The target was a pentapeptide repeat-containing protein from Chloroflexota, or possibly one domain of it: MAHQDHLYILKKGTTYWNQWRQANPHIKPDLSQADLRGADLKQINFSQVNLRFANLISATLNNAILKGANLSLASLHSASLQMADLSGADLSAADLRETDLRQANLSFANLTAADLTRADIRDANVTNANFDGTILENVRRHKGLRNFFRRDD

The starting design was an 89-residue minibinder: DDEEIEKEKKFLEELFELLKQDFDDITDEQLDDLLEKAPNDFFRTVFEHIKEMIQEYKKTKDEEIIRRIYRLAKVLLLKYLEKIKKKNQ

Predicted structure:
């Protein structure tokens, strides 16, 4: 469950949140189960944030920093994550249906059992991402990404 | 290998029988008993997610969580069916 102080700080806006993160680099914020539907979170620093089970349906996270964030079980249906840094993020079992992940960095991300149905991953970096059990129906992608999906073993 | 495939089959039969219940009636004991029978790490990890989603449904009554639970159960089923298909080739 989200830490109420961290949720309060977030409600003050992205600029305030980012300044707080810079001033408090050792705090790992807890936004688990937070209701962030439709939130404008462009360029937010969510690095290493606990967003487990968070509701981010239709949120805008373009250019957000989500490096090492815990997004397991998060709801990201129809969210925009263009150019977001999701490197090393835990997206296991996340609902990523219809997400816009164009140009996102998903390198080393855990996408185990995530649902990417109709997601757009064109130009995304998927190097060493884990796609074991990932649902990939109607994903938009470039033709050369088949090698990353070989980790179905 | 044949033994693991049979354990996966039995796990899936128990899982889908469990999911026929009203989710409010599924106890933590039933979930923990099935978790102990997970035949491998992939099944264990995905079922732990199913267990957590059942608990979340009990709190929120959000019916979208029900659909997500069935999607995760389908992930396990497709993994098992893929194994059988490769064995028969």

The site lay across the target's loops, where Phe53, Leu73, Ile135 and small residues such as Ala93 and Gly133 offered nonpolar surface among the charges of Arg52, Asp95, Arg97, Asp115 and Asp132. The binder met it with Phe42, His49, Glu52, Met53 and Glu56 from helix 3, and with Glu64, Arg68, Arg71, Leu72, Val75 and Lys79 from helix 4.

Each variant was compared with the parent sequence, meaning the best design up to that point. However reasonable they seem, the structures and binding effects described here were computed, not measured.

## Variant 1: Phe42Tyr

The Phe42Tyr mutation in helix 3 was predicted to destabilize the complex greatly. The binder's phenylalanine had rested against target Thr112, Asp132 and Gly133, and tyrosine kept the same neighbours, so the contacts did not explain the loss. The added hydroxyl may have been costly to bury without a hydrogen-bond partner.

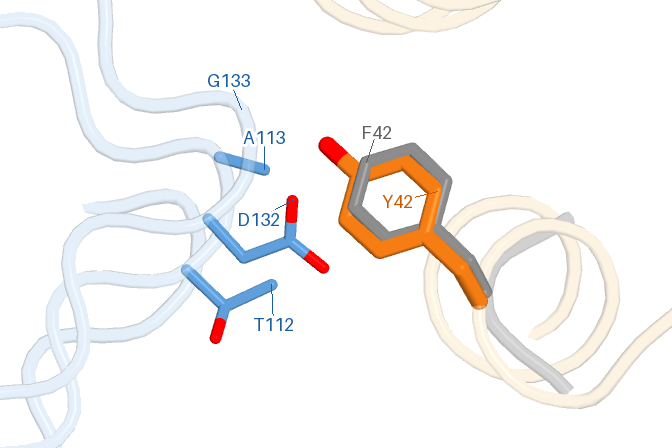
Phe42Tyr is shown with the old side chain in gray, the new one in orange, and target Thr112, Ala113, Asp132 and Gly133 in blue. Here and below, any dashes link polar atoms that lie close in one sampled model; the description keeps to bonds found in a majority of the models.

## Variant 2: Arg71His

In helix 4, Arg71His came out about level in the prediction and was not kept. Arginine had formed a salt bridge with target Asp115 while lying near the like charge of target Arg97. Histidine instead lay against target Asp115 and Ile135, and binder Arg67 gained a salt bridge to target Asp95. These gains and losses apparently cancelled.

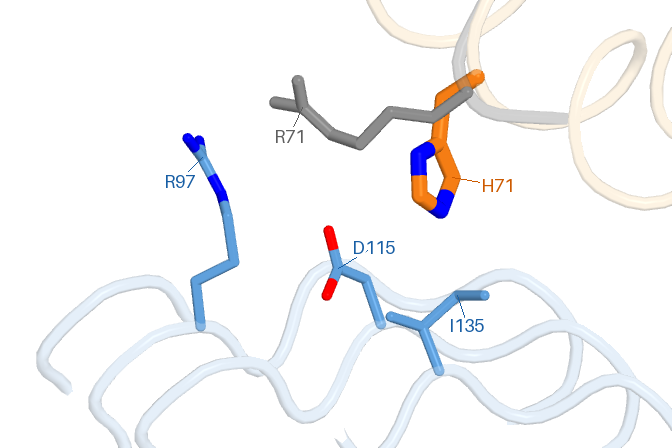
Arg71His is shown beside target Arg97, Asp115 and Ile135.

## Variant 3: Phe42Asp

With Phe42Asp, the design was far less likely to bind, by the model. No reliable bound arrangement emerged, so the new contacts were unknown. Aspartate removed the ring that had covered target Thr112 and Gly133, and its charge would presumably have been repelled by target Asp132.

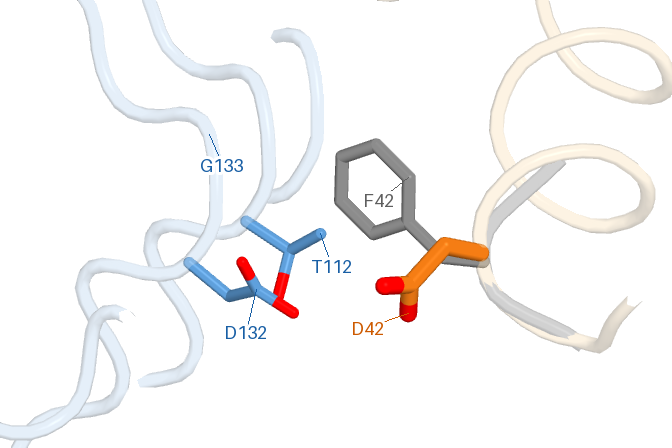
Phe42Asp is overlaid on the parent's pose near target Thr112, Asp132 and Gly133.

## Variant 4: Met53Trp

Met53Trp, in helix 3, was far inferior by the score. Methionine had fitted against target Phe53 and Leu73, whereas the tryptophan variant could not be placed with confidence. A slender, flexible side chain can adapt to its hydrophobic neighbours, and the rigid indole was probably too bulky to do so.

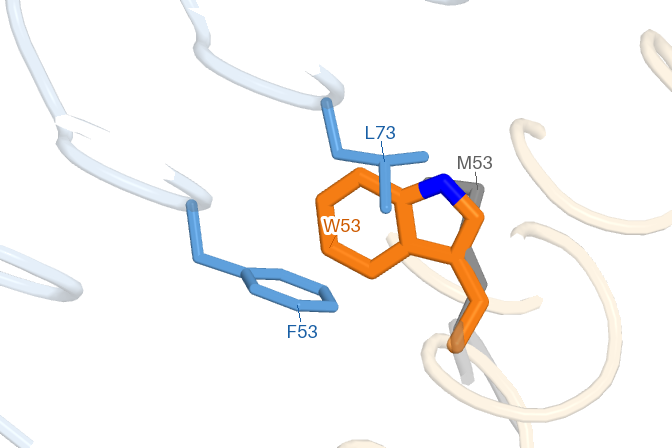
Met53Trp is shown with target Phe53 and Leu73.

## Variant 5: Phe42Ser

The Phe42Ser mutation was predicted to be very harmful. Serine made a hydrogen bond to target Asp132 but gave up the ring's packing against that residue and target Thr112 and Gly133. Together with the tyrosine and aspartate results, this suggested that the position needed a sizeable, wholly nonpolar side chain.

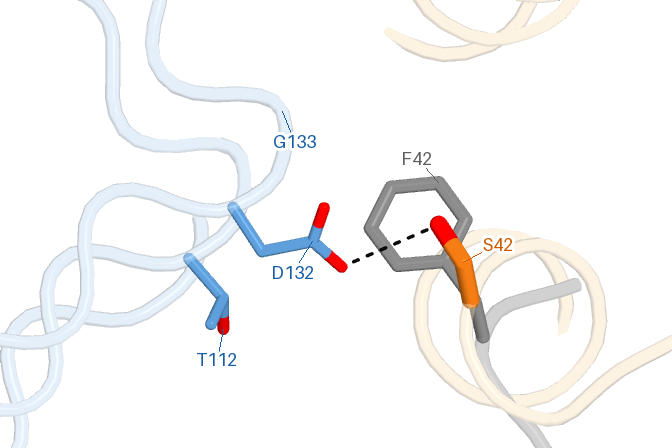
Phe42Ser appears beside target Thr112, Asp132 and Gly133.

## Variant 6: Arg68Phe

Arg68Phe, in helix 4, came out far behind in the prediction. Arginine had hydrogen-bonded to target Ser75 and to the backbone of target Leu73 and Ala93. Phenylalanine merely leaned on target Ser75 and Asp95, and binder Glu56 lost contact with target Phe53. Backbone carbonyls are well served by hydrogen-bond donors, which likely explained why a ring could not replace the guanidinium group.

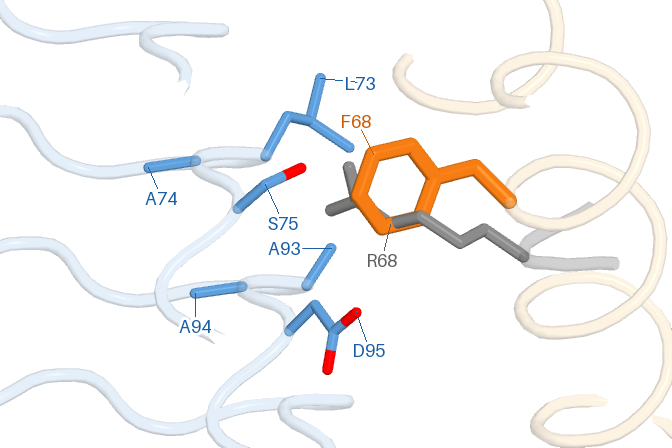
Arg68Phe is shown among target Leu73, Ser75, Ala93, Asp95 and their neighbours.

## Variant 7: Met53Arg

A large destabilization of the complex was predicted for Met53Arg. As with tryptophan, the bound position was uncertain. Arginine is flexible like methionine, but it is longer and charged, and it was probably a poor partner for the nonpolar side chains of target Phe53 and Leu73.

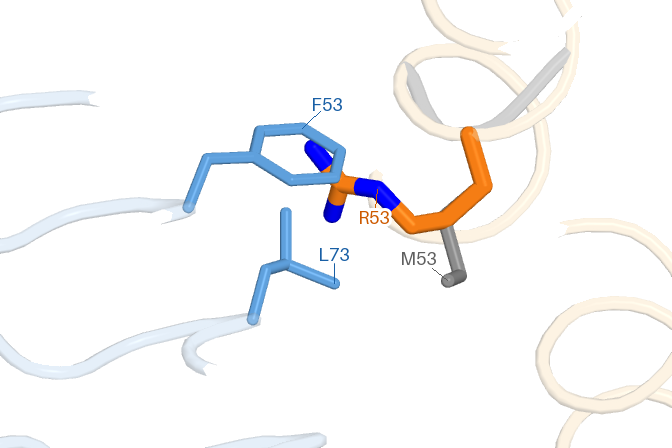
Met53Arg is overlaid on the parent's pose beside target Phe53 and Leu73.

## Variant 8: His49Val

His49Val, in helix 3, was inferior to the parent sequence by the score. Histidine had touched target Leu73 and Ala93 and hydrogen-bonded to target Ser92. Valine retained only the contact with Leu73, so its short, branched side chain seemed unable to span the patch.

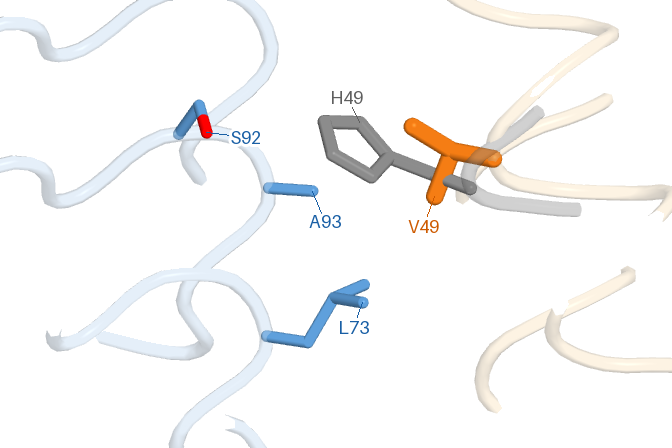
His49Val is shown with target Leu73, Ser92 and Ala93.

## Variant 9: His49Phe

His49Phe was predicted to stabilize the complex. Phenylalanine gave up the hydrogen bond to target Ser92 but packed across target Leu73, Ser92 and Ala93, while binder Leu72 loosened its contact with that alanine. Set beside valine, the result suggested that this mostly nonpolar patch rewarded a broad hydrophobic ring more than a hydrogen bond. The mutation entered the parent sequence.

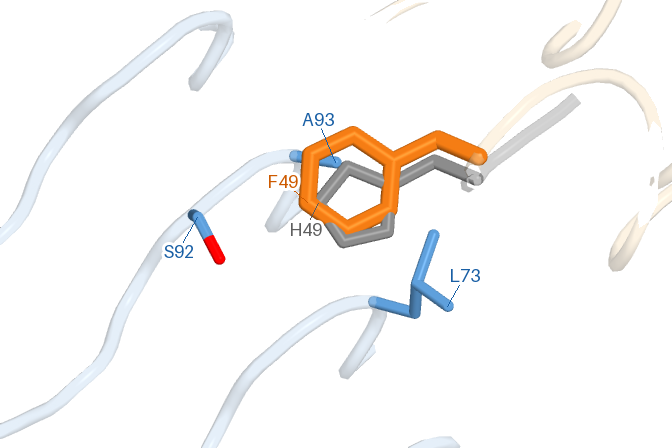
His49Phe is shown with target Leu73, Ser92 and Ala93.

## Variant 10: Glu56Phe

Further along helix 3, Glu56Phe came out ahead in the prediction. Glutamate had hydrogen-bonded to target Gln33 and touched target Phe53, and the new ring lay against both. An aromatic group was plausibly a better neighbour for the target's phenylalanine than a carboxylate, which prefers water. The mutation was carried forward with His49Phe.

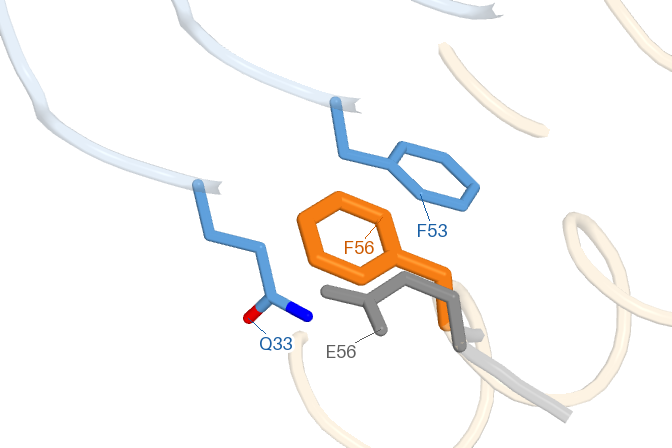
Glu56Phe appears beside target Gln33 and Phe53.

## Variant 11: Arg71Phe

Arg71Phe made the design more likely to bind, by the model, and also joined the parent sequence. In the preceding parent, arginine had formed salt bridges with target Asp95 and Asp115 but pressed against the like-charged target Arg97. Phenylalanine settled onto target Ala114, Asp115 and Ile135, while binder Arg67 paired with Asp95 and came near Arg97.

The same Arg67 salt bridge had appeared with Arg71His without a net gain. The advantage therefore probably came from the larger, more hydrophobic ring.

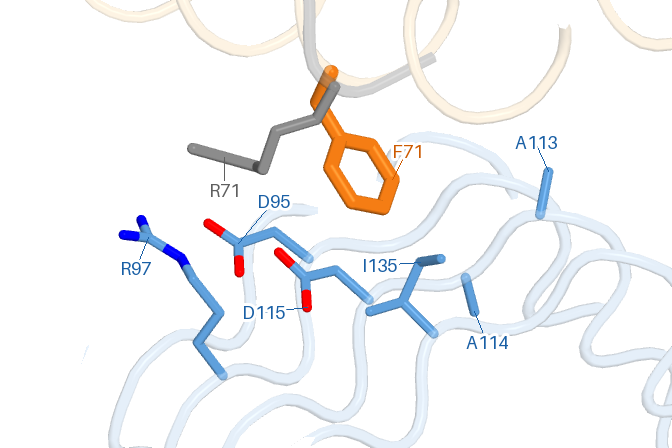
Arg71Phe is shown among target Asp95, Arg97, Ala113, Ala114, Asp115 and Ile135.

## Variant 12: Val46Tyr

The helix 3 mutation Val46Tyr was predicted to be strongly harmful. Valine had only grazed target Ala113, whereas tyrosine packed against target Ala113 and Gly133 and hydrogen-bonded to the glycine's backbone. Binder Phe49 also gained contact with Ala113.

On helix 4, however, binder Phe71 lost target Ala114, binder Val75 lost target Gly133, and the salt bridge from binder Lys79 to target Asp132 broke. The large ring appeared to make its own contacts by displacing those of the neighbouring helix.

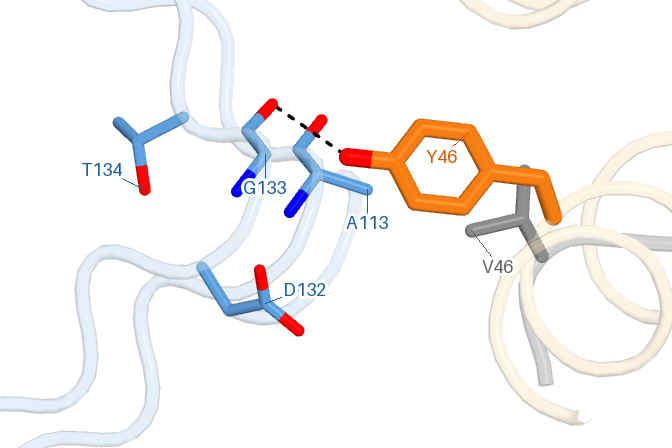
Val46Tyr is shown near target Ala113, Asp132, Gly133 and Thr134.

## Variant 13: Arg68Lys

Arg68Lys fell behind the parent sequence in the prediction. Lysine kept the hydrogen bond to target Ser75 but lost those that arginine made in this parent to the backbone of target Leu73, Ala74 and Ala93. Binder Val75 also lost contact with target Gly133. Positive charge alone seemed insufficient, perhaps because lysine's compact amino group cannot reach across a loop as guanidinium can.

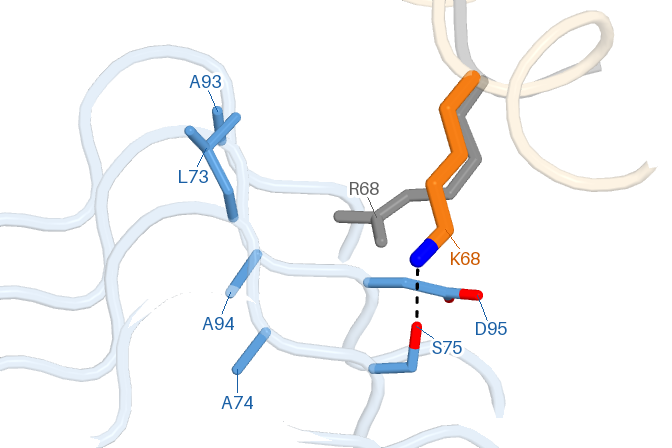
Arg68Lys is shown among target Leu73, Ala74, Ser75, Ala93 and their neighbours.

## Variant 14: Phe16Leu

Phe16Leu was predicted to be harmless but no improvement, and the parent sequence stayed as it was. Neither side chain at this helix 1 position made steady contact with the target, consistent with a tolerated hydrophobic exchange outside the interface.

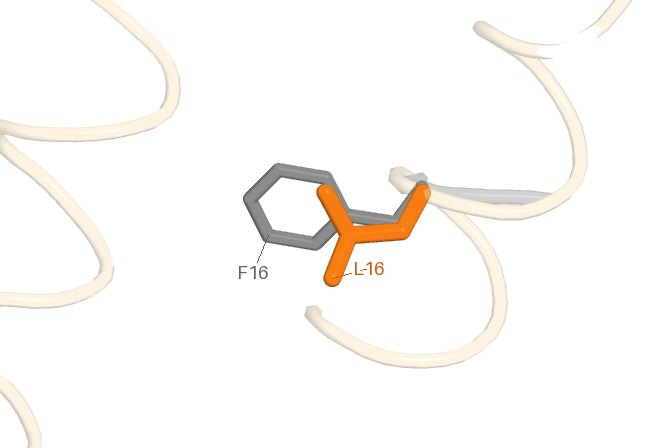
Phe16Leu is shown with no target residue close enough to be drawn.

## Variant 15: Leu72Ile

Leu72Ile, in helix 4, left the design less likely to bind, by the model. Leucine had only brushed target Ala93 and Ala113. Isoleucine sat more firmly on Ala93, but binder Phe71 lost its contact with target Ala114. Branching nearer the backbone may have altered how the helix lay on the site.

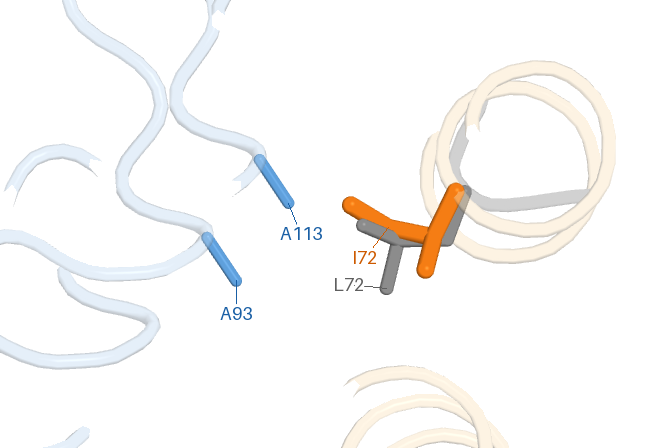
Leu72Ile appears beside target Ala93 and Ala113.

## Variant 16: Glu64Asp

Glu64Asp, also in helix 4, was about equal to the parent sequence by the score and was not adopted. The shorter aspartate lost glutamate's salt bridge to target Arg97 and remained near the like charge of target Asp95. That bridge apparently contributed little, as is common for ion pairs exposed to water.

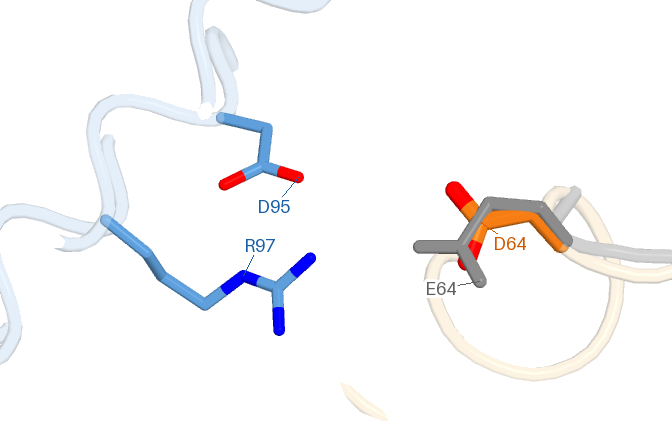
Glu64Asp is shown with target Asp95 and Arg97.

## The final design

The best design combined His49Phe, Glu56Phe and Arg71Phe: DDEEIEKEKKFLEELFELLKQDFDDITDEQLDDLLEKAPNDFFRTVFEFIKEMIQFYKKTKDEEIIRRIYFLAKVLLLKYLEKIKKKNQ

It came out far ahead of the starting design in the prediction, and its interface was modelled with confidence.

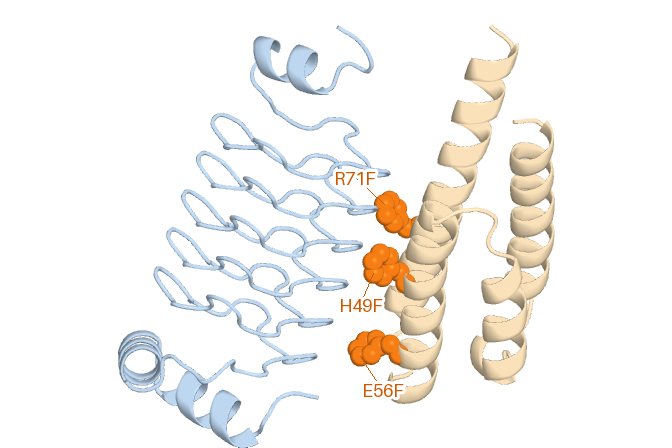
The final complex is shown with the target in pale blue, the binder in pale orange, and the side chains changed by His49Phe, Glu56Phe and Arg71Phe as orange spheres.

The predictions favored a binder that laid nonpolar side chains across the target's loops. Phenylalanine suited binder position 42 over target Thr112 and Gly133, position 49 over target Leu73 and Ala93, position 56 beside target Phe53, and position 71 over target Ala114 and Ile135. Binder position 53 did best with flexible, uncharged methionine, and position 68 with arginine, which could hydrogen-bond to the target's backbone. Binder Val75 added packing, and binder Glu52, Arg67 and Lys79 paired with target Arg52, Asp95 and Asp132, respectively, although these positions were never varied.

On the binder, the predictions disfavored polar groups at 42, a bulky or charged residue at 53, a short side chain at 49, and either lysine or phenylalanine at 68. They also argued against tyrosine at 46 and isoleucine at 72, where closer local packing came with the loss of neighbouring contacts.